The target, a cyclic-phosphate processing Receiver domain-containing protein from unclassified Caudoviricetes, has this sequence: MALSDYVLFLDDEREPAESLEHAEVARNYWEFVEIIEELGIPRHVAFDHDIGDDYYNGKKCAEYLAERFYDQPWDAKHFTYSIHSQNPVGAENIRAFLENMKRHFANE
The binder is an antibody Fv, whose starting heavy (H:) and light (L:) chains were: VH: EVQLLESGGGLVQPGGSLRLSCAASGFRFSYLAMSWVRQAPGKGLEWVSAISEIGGKTYYADSVKGRFTISRDNSKNTLYLQMNSLRAEDTAVYYCAKVSVRYAGLRFWGQGTLVTVSS VL: DIVMTQSPDSLAVSLGERATINCKSSQSLFDSKRKKDALAWYQQKPGQPPKLLIYWASNRLSGVPDRFSGSGSGTDFTLTISSLQAEDVAVYYCQQGLTDSSTFGQGTKVEIK

Here is the predicted structure of the unmutated complex.
Amino acid sequence: MALSDYVLFLDDEREPAESLEHAEVARNYWEFVEIIEELGIPRHVAFDHDIGDDYYNGKKCAEYLAERFYDQPWDAKHFTYSIHSQNPVGAENIRAFLENMKRHFANE
Amino acid sequence: EVQLLESGGGLVQPGGSLRLSCAASGFRFSYLAMSWVRQAPGKGLEWVSAISEIGGKTYYADSVKGRFTISRDNSKNTLYLQMNSLRAEDTAVYYCAKVSVRYAGLRFWGQGTLVTVSS
Amino acid sequence: DIVMTQSPDSLAVSLGERATINCKSSQSLFDSKRKKDALAWYQQKPGQPPKLLIYWASNRLSGVPDRFSGSGSGTDFTLTISSLQAEDVAVYYCQQGLTDSSTFGQGTKVEIK
Repeated sequence: MALSDYVLFLDDEREPAESLEHAEVARNYWEFVEIIEELGIPRHVAFDHDIGDDYYNGKKCAEYLAERFYDQPWDAKHFTYSIHSQNPVGAENIRAFLENMKRHFANE
Repeated sequence: EVQLLESGGGLVQPGGSLRLSCAASGFRFSYLAMSWVRQAPGKGLEWVSAISEIGGKTYYADSVKGRFTISRDNSKNTLYLQMNSLRAEDTAVYYCAKVSVRYAGLRFWGQGTLVTVSS
Repeated sequence: DIVMTQSPDSLAVSLGERATINCKSSQSLFDSKRKKDALAWYQQKPGQPPKLLIYWASNRLSGVPDRFSGSGSGTDFTLTISSLQAEDVAVYYCQQGLTDSSTFGQGTKVEIK
């Protein structure tokens, strides 16, 4: 399935940079889920880790996204992401998770 | 696309019971909160009830507490409203709606089902 | 419980003229986490379910004509239709989205004069 032509910016407080001014913005896990359920998987996600809830954080958003990729034959090869978190452990956890997911779909 | 379709309305006597259903499609039902809103003939909108994603928390308007029960069956993508001890003032079109955290409001609505409570 | 009061109850406006609908809440709708007011506006045309127009007081939902605008903050909010069209004949409702017990205003009927 083709990815939807939009960018999703995940951050509980900051606004996206001008280069991403037309991005959809999710302020928490529940908005992140809601946007993807309504619009489909975006071509790019800009992740933060710390988004105002210790459990429902940026890593949980990445886990939800991976669940969507596993449930349907979405075009994971064209999916890209960036991470703008100032939490280095959180950022690495998101990166490692998503790279492992992408390796899985590359080997199919 | 999101689609919501209510059913189960009809004519019922005061003191009777009815169960409304709302069939949902076009989204992953278990991830999203749902609501019931009613509208008496010629009157305004009245929020009735809401249920959280997964189904862990429920909320009711004071006018229906103790008489109505909202529930969901996530395996069937179906929202329910069990209405007991019905009164004439419960006569209304009942809408199901998808709650939006993003918009702080009710983004998608069904077409409604009419409940008439009359002797 | 947050009481939502609209004014006027009905409004007759000539085609192409401005229609203004007011909504007042019994307490502030400001959401400190989102730094916005949790106020939505709905349009309901005869025989149809309501349709969301404006969210977070001033944001237009995609596909809503730009003649619709929302303004206000705290407890006082306004929906404006800058140039009324025939298809805008409807009842308009405000709704607070701050609490889990969402409540609606009583509605404002807009008609062509």

Residues are numbered sequentially along each chain as shown, not by an antibody scheme. Those marked H: or L: belong to the binder, and those without a prefix belong to the target. The site centered on a strongly acidic helical stretch of the target, with Trp30, Glu31, Val33, Glu34, Ile35, Glu37, Glu38 and Leu39. Around it lay Glu24, Arg68, and loop residues including Asp12, Glu13, Glu15, Arg27 and Tyr56. In the starting model, the third heavy-chain CDR covered the middle of the helix, the first two heavy-chain CDRs lay over Trp30, Val33 and Glu37, and the first light-chain CDR reached Glu31. Structures and effects on binding alike were computed, the latter from how a structure prediction model scored the interface; nothing here was measured.

The first variant combined H:Glu53Gln, H:Ile54Glu and L:Arg34His. H:Glu53 had hydrogen-bonded to Trp30 and packed against it, H:Ile54 had no steady contact with the target, and L:Arg34 had formed a salt bridge with Glu31. Predicted binding was stronger, and this variant became the current lead. H:Gln53 kept the packing on Trp30, H:Glu54 hydrogen-bonded to Tyr56, and L:His34 packed on Arg27 and Glu31 while hydrogen-bonding to Glu31. Removing the negative charge at H:53 probably suited the acidic surroundings, but the three substitutions were not separated.

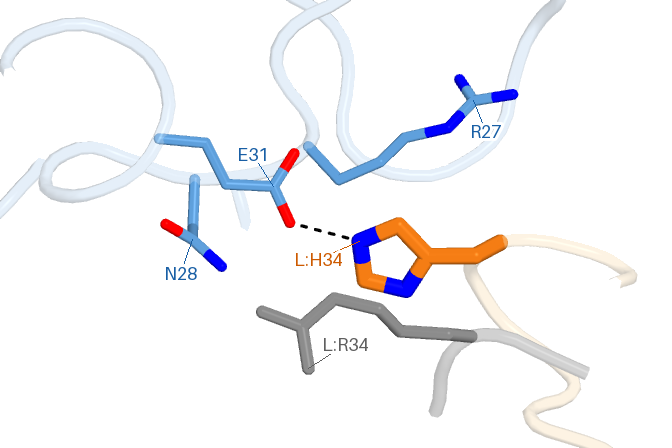
In this close-up of L:Arg34His, the old side chain is gray, the new one orange, and the target's Arg27, Asn28 and Glu31 blue. Only one of the repeated predictions is pictured each time, with dashes for its possible hydrogen bonds; a bond that most other predictions lack is treated as absent in the text.

Next came H:Tyr31Arg, H:Gln53Val and H:Ser100Arg together. H:Tyr31, in the first heavy-chain CDR, packed on Val33 and Tyr64 and hydrogen-bonded to Glu67; H:Gln53 packed on Trp30; H:Ser100, in the third CDR, hydrogen-bonded to Glu34. The variant came out far behind the current lead in the prediction and was dropped. The model did not place the new side chains reliably, so the contacts cannot say which substitution did the harm. Two added positive charges, at least, did not rescue binding to this acidic surface in the prediction.

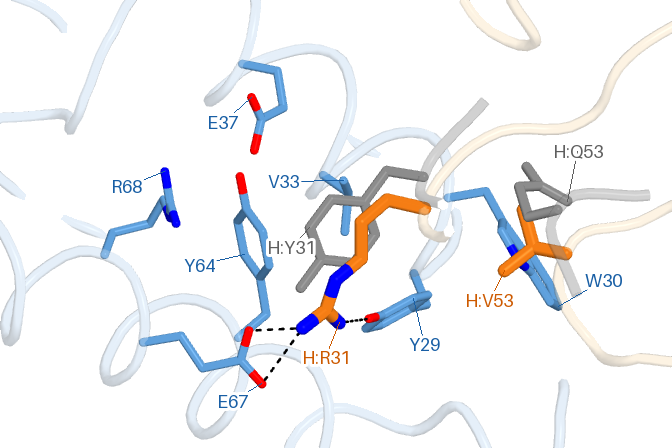
Close-up of H:Tyr31Arg and H:Gln53Val near the target's Trp30, Val33, Glu37 and Glu67.

Another variant carried H:Arg28Lys, H:Tyr31Phe and H:Arg102Asn. In the lead at that point, H:Arg28 made slight contact with Asp71, and H:Tyr31 had the contacts just described. H:Arg102 formed salt bridges with Glu24 and Glu38, packed on Glu34 and Ile35, and made a backbone hydrogen bond to Glu34. The combination was predicted to impair binding severely, and the lead stood. Its new contacts could not be read with confidence. Loss of the charge at H:102 is a plausible contributor, since neutral asparagine cannot form those salt bridges, but the other two changes were tested alongside it.

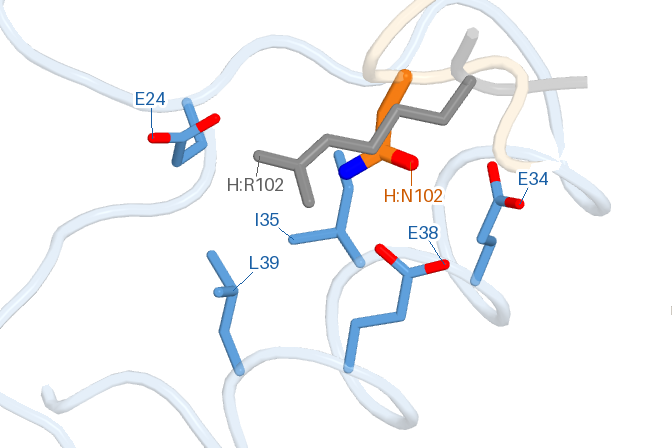
Close-up of H:Arg102Asn with the target's Glu24, Glu34, Ile35 and Glu38.

L:Lys35Arg was then tried alone. This residue of the first light-chain CDR formed a salt bridge with Glu15 and sat near the like-charged Arg27. Predicted binding was essentially unchanged, so the lead kept lysine. In the model, L:Arg35 made only light contact with Glu13 and Glu15, while H:Arg102 gained packing on Leu39. Both side chains are positively charged, which may be why the exchange was close to neutral.

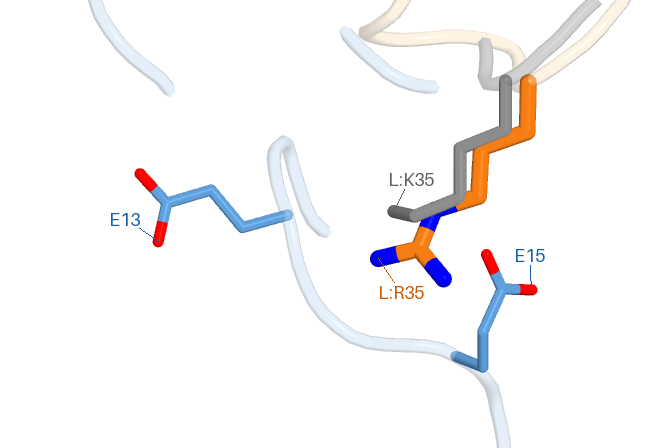
Close-up of L:Lys35Arg beside the target's Glu13 and Glu15.

The same light-chain substitution returned with H:Tyr31Val and H:Tyr103Arg. H:Tyr31 still packed on Val33 and Tyr64 and hydrogen-bonded to Glu67; H:Tyr103 hydrogen-bonded to Glu38 and packed against it; L:Lys35 paired with Glu15. The modelled interaction got stronger, and all three substitutions were carried forward. H:Val31 packed on Val33 and Glu37, and H:Arg103 formed salt bridges with Glu34 and Glu38. L:Arg35 now had a salt bridge with Glu15 and a hydrogen bond to the backbone of Glu13. The new positive charge at H:103 was well matched to its two acidic partners, though its share of the gain was not isolated.

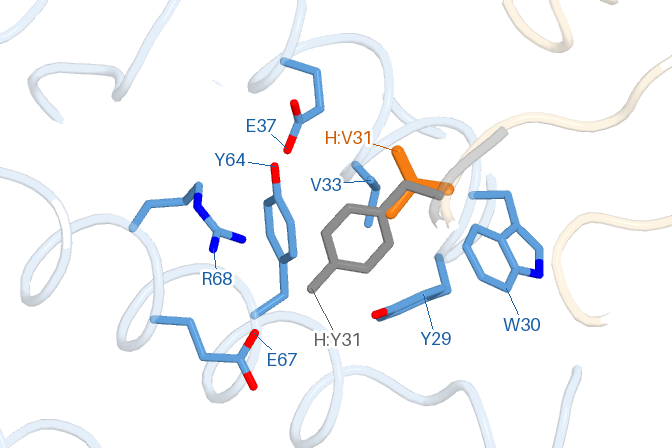
Close-up of H:Tyr31Val near the target's Trp30, Val33, Glu37 and Tyr64.

H:Arg107Gln changed a residue in the third heavy-chain CDR that had no steady contact with the target. This single substitution came out ahead in the prediction and joined the current lead. H:Gln107 made only a glancing contact with Glu38, and the backbone hydrogen bond from H:Arg102 to Glu34 disappeared. The arginine had no salt bridge to lose, but the contacts do not explain the gain.

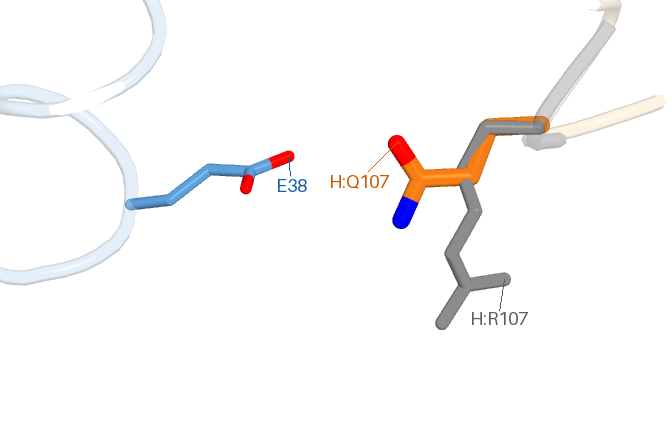
Close-up of H:Arg107Gln and the target's Glu38.

The following variant joined H:Glu54Asp, H:Ser100Asn and L:Lys33Arg. H:Glu54 lightly touched Trp30 and Tyr56, H:Ser100 hydrogen-bonded to Glu34, and L:Lys33 made a backbone hydrogen bond to Arg27. Predicted binding was much weaker, and the lead was retained. Some contacts had actually improved: H:Asp54 hydrogen-bonded to Tyr56, and L:Arg33 added a salt bridge with Asp12 while keeping its backbone bond. Against that, H:Asn100 had just a slight contact with Glu34, and H:Arg103 lost its salt bridge there. Weakened contact around Glu34 may have outweighed the gains, although the substitutions cannot be judged separately.

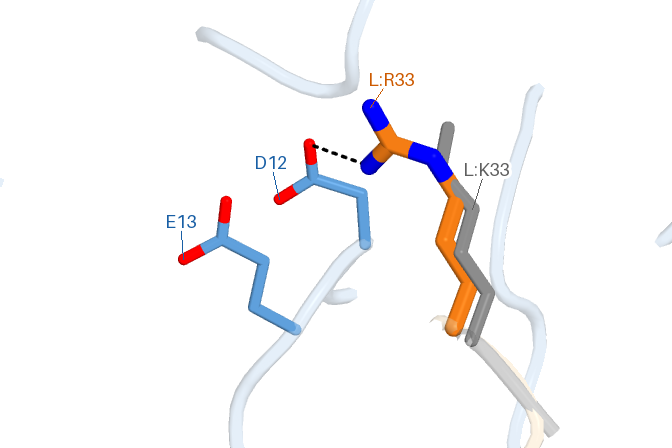
Close-up of L:Lys33Arg with the target's Asp12 and Glu13.

H:Arg102Tyr tested one of the central residues by itself. The arginine bridged to Glu24 and Glu38 and packed on Glu34 and Ile35. The substitution was predicted to impair binding greatly, so arginine stayed. H:Tyr102 still packed on Glu34 and Ile35, but both salt bridges were gone, the binder's modelled position shifted, and L:Arg35 lost its hydrogen bond to the backbone of Glu13. Packing by an uncharged ring apparently could not replace the positive charge.

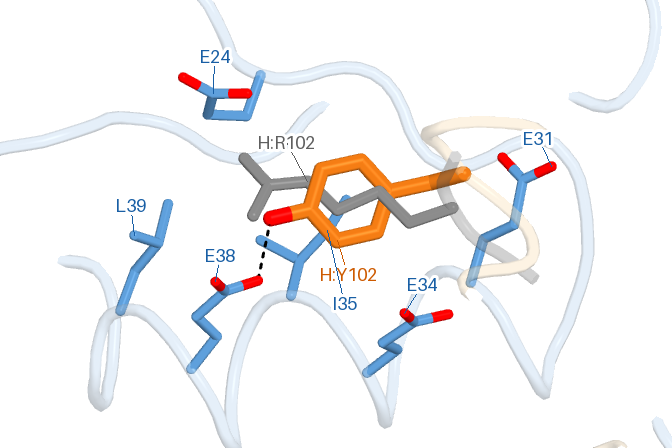
Close-up of H:Arg102Tyr with the target's Glu24, Glu34, Ile35 and Glu38.

At the edge of the site, H:Arg28Trp replaced a residue that packed on Glu37 and formed a salt bridge with it, despite the nearby positive charge of Arg68. Here too the modelled interaction became far weaker, and the variant was set aside. H:Trp28 packed on Arg68, but the bond to Glu37 was lost, as was the packing of H:Val31 on Glu37. The large aromatic ring probably did not make up for the missing charge.

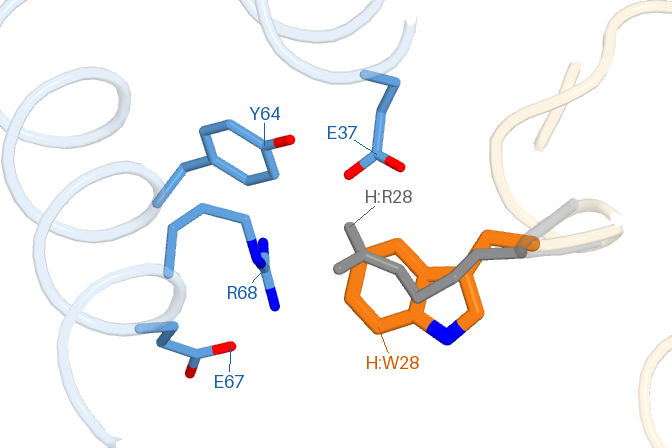
Close-up of H:Arg28Trp near the target's Glu37 and Arg68.

H:Val31Tyr, H:Val101His and L:Arg35Tyr were tested together. H:Val31 packed on Trp30, Val33 and Glu37. H:Val101 packed on Trp30, Glu31 and Glu34 and made a backbone hydrogen bond to Glu34, while L:Arg35 held Glu15 and the backbone of Glu13. The prediction put this variant far behind the lead, which did not change. H:Tyr31 regained Val33, Tyr64 and Glu67, and H:His101 kept its backbone bond but packed only on Trp30. L:Tyr35 had no steady contact with the target. Loss of the light-chain charge beside Glu15 may have contributed, but the three effects remain entangled.

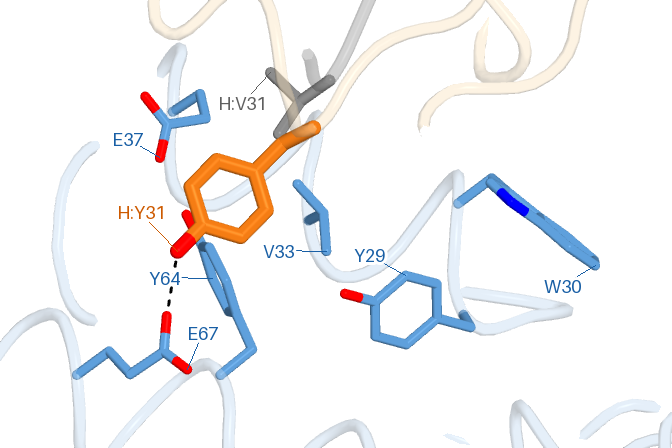
Close-up of H:Val31Tyr near the target's Val33, Glu37, Tyr64 and Glu67.

Tyrosine at H:31 appeared again in a variant with H:Arg28Phe, H:Val31Tyr and H:Ser100Asp. The residues replaced were the partner of Glu37, the small hydrophobic contact on Trp30, Val33 and Glu37, and the serine bonded to Glu34. Predicted binding fell sharply, and none of the three was kept. H:Phe28 only grazed Glu37 and Arg68, H:Tyr31 packed on Val33 and Tyr64, and H:Asp100 sat close to the like-charged Glu34. Repulsion there, together with the lost positive charge at H:28, is a reasonable explanation, though not one this combination can prove.

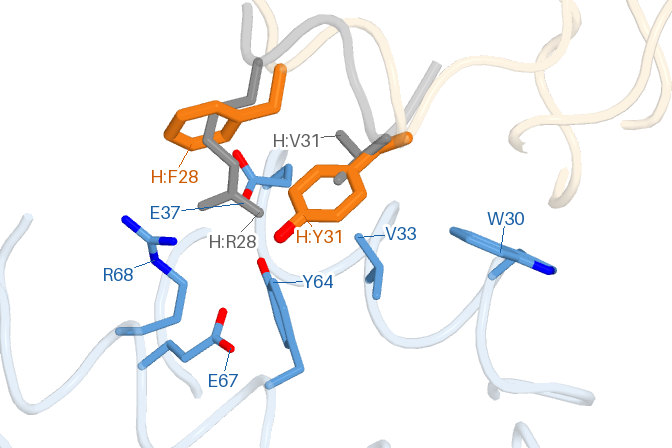
Close-up of H:Val31Tyr and H:Arg28Phe with the target's Val33, Glu37, Tyr64 and Arg68.

H:Lys98Pro, H:Ser100Phe and L:Lys33Tyr formed the next combination. H:Lys98 had a salt bridge with Glu34, H:Ser100 a hydrogen bond to the same residue, and L:Lys33 a backbone hydrogen bond to Arg27. This variant was also predicted to bind far more weakly, leaving the lead as it was. The new side chains had no dependable placement. Neither proline nor phenylalanine can supply the lost charge or side-chain hydrogen bond at Glu34, which may have mattered.

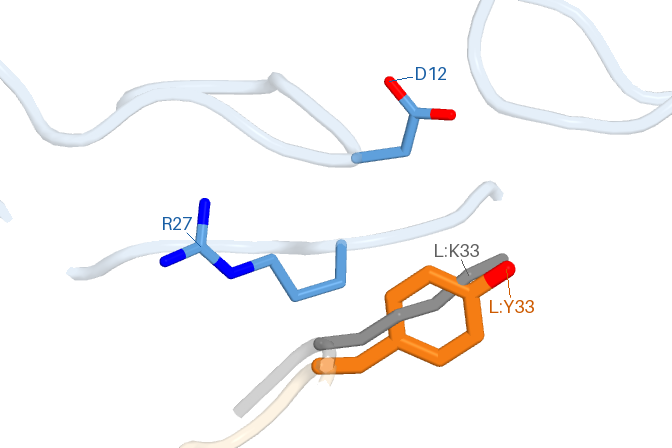
Close-up of L:Lys33Tyr near the target's Asp12 and Arg27.

H:Phe27Tyr, H:Arg28Asp and L:His34Gln altered both chains. H:Phe27 packed on Glu37, H:Arg28 formed its salt bridge there, and L:His34 packed on Arg27 and Glu31 and hydrogen-bonded to Glu31. The modelled interaction weakened by a large margin, and the variant was rejected. H:Tyr27 kept the packing and L:Gln34 kept the hydrogen bond, but H:Asp28 had no steady contact with the target. An acid facing Glu37 in place of a base was probably unfavorable, with the other two changes still possible contributors.

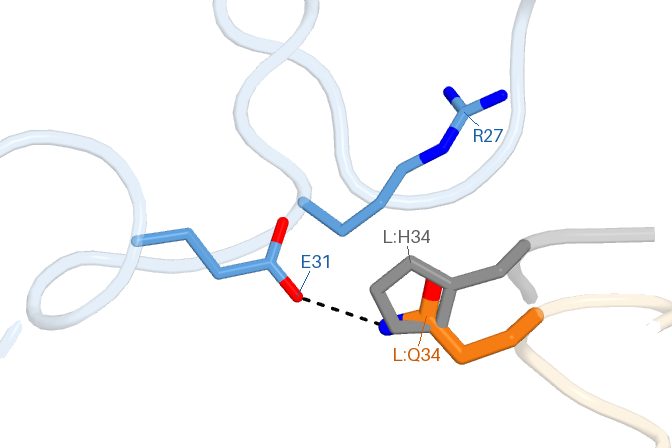
Close-up of L:His34Gln with the target's Arg27 and Glu31.

H:Phe27Thr isolated the neighboring position, where phenylalanine packed on Glu37. The prediction showed no real difference, and the lead kept phenylalanine. H:Thr27 had no steady contact, while H:Arg28 gained a salt bridge with Asp71 and H:Arg102 a backbone hydrogen bond to Glu34. Those gains may have offset the lost packing.

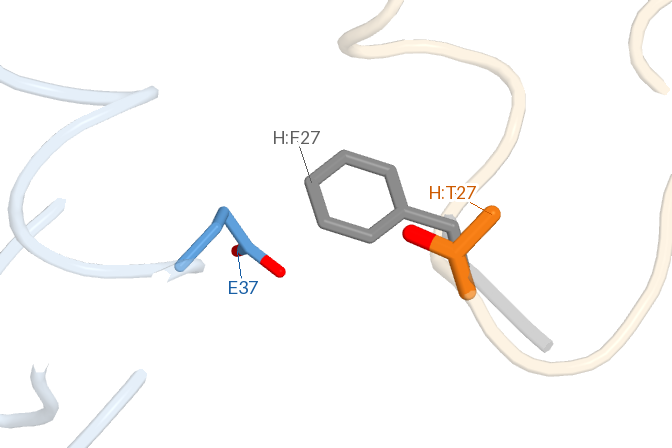
Close-up of H:Phe27Thr beside the target's Glu37.

With H:Arg28Thr, the residue paired with Glu37 was again replaced alone. Predicted binding was weaker, though the drop was less severe than with tryptophan, and arginine remained. H:Thr28 barely reached Glu37, and H:Val31 no longer packed there. A short, neutral side chain could not restore the salt bridge.

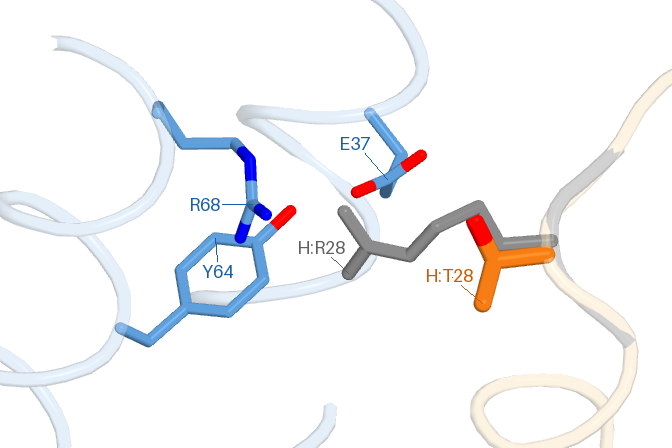
Close-up of H:Arg28Thr near the target's Glu37, Tyr64 and Arg68.

H:Gln53Tyr, H:Lys98Asp and L:Arg35Glu came as a group. They replaced the residue packed on Trp30, the lysine paired with Glu34, and the arginine paired with Glu15. The variant fell far behind in the prediction and was discarded. Its contacts were too uncertain to interpret, but two positive charges facing acids had become negative, so repulsion is a likely part of the cause.

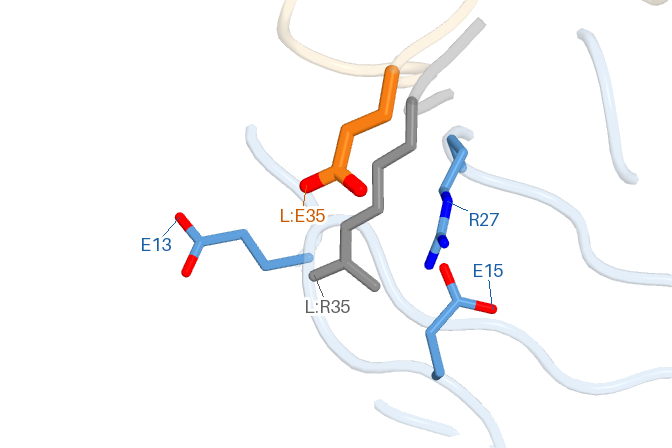
Close-up of L:Arg35Glu near the target's Glu13, Glu15 and Arg27.

H:Arg28Ile put a branched hydrophobic side chain in the place of the arginine that packed on and bridged to Glu37. It was predicted to impair binding heavily, so the lead was unchanged. H:Ile28 touched Glu37 only lightly, and H:Val31 lost its packing there. As with threonine and tryptophan, the missing positive charge offers a consistent explanation.

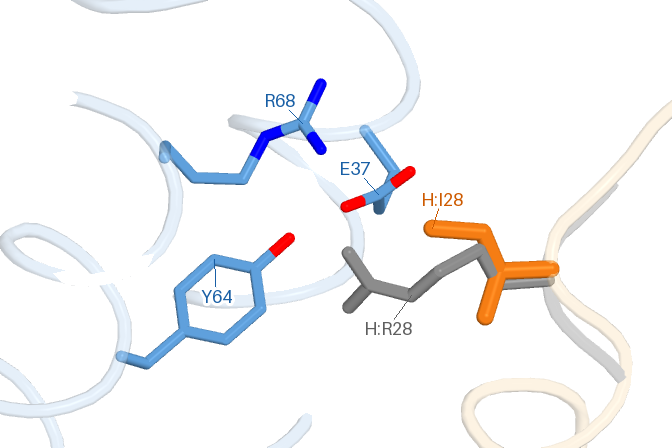
Close-up of H:Arg28Ile near the target's Glu37, Tyr64 and Arg68.

The run ended with the H:Arg107Gln variant as the best design. It also carried H:Tyr31Val, H:Glu53Gln, H:Ile54Glu, H:Tyr103Arg, L:Arg34His and L:Lys35Arg, and its predicted binding was far stronger than that of the starting antibody. Its sequence was: VH: EVQLLESGGGLVQPGGSLRLSCAASGFRFSVLAMSWVRQAPGKGLEWVSAISQEGGKTYYADSVKGRFTISRDNSKNTLYLQMNSLRAEDTAVYYCAKVSVRRAGLQFWGQGTLVTVSS VL: DIVMTQSPDSLAVSLGERATINCKSSQSLFDSKHRKDALAWYQQKPGQPPKLLIYWASNRLSGVPDRFSGSGSGTDFTLTISSLQAEDVAVYYCQQGLTDSSTFGQGTKVEIK

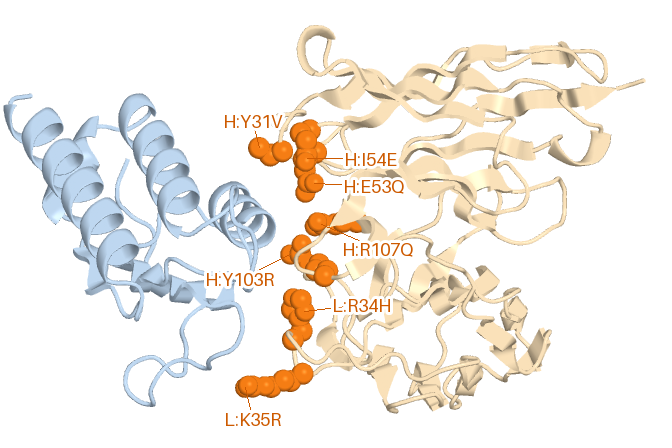
The whole final complex, with the target pale blue, the binder pale orange, and the side chains that differ from the start shown as orange spheres.

Taken together, the predictions favor a binder that sets well-placed positive charges against the target's acidic helix. The clearest evidence is at H:28 and H:102. Arginine at H:28 served Glu37, and threonine, isoleucine and tryptophan each did worse there alone; lysine was tried only in a combination, so it remains unresolved. Arginine at H:102 served Glu24 and Glu38, and tyrosine alone was a poor substitute. Lysine at H:98, and arginine at H:103 and L:35, fit the same pattern, but with less certainty because their informative changes came in groups. At L:35, arginine and lysine were nearly equivalent when compared directly.

Between these charges, the model favors small or neutral side chains: serine at H:100 for Glu34, valine at H:101 over Trp30, Glu31 and Glu34, and glutamine at H:53 on Trp30. Valine at H:31 and histidine at L:34 also belonged to the best design, though neither was isolated. H:27 appears tolerant, since threonine matched phenylalanine, and glutamine was favored over arginine at H:107 for reasons the contacts leave open. The main things to avoid are losing the arginines at H:28 and H:102 and, more tentatively, placing acids opposite Glu34, Glu37 or Glu15. Extra positive charge is not a remedy everywhere, and bulk or aromatic packing did not replace a lost salt bridge at H:28 or H:102 in these predictions.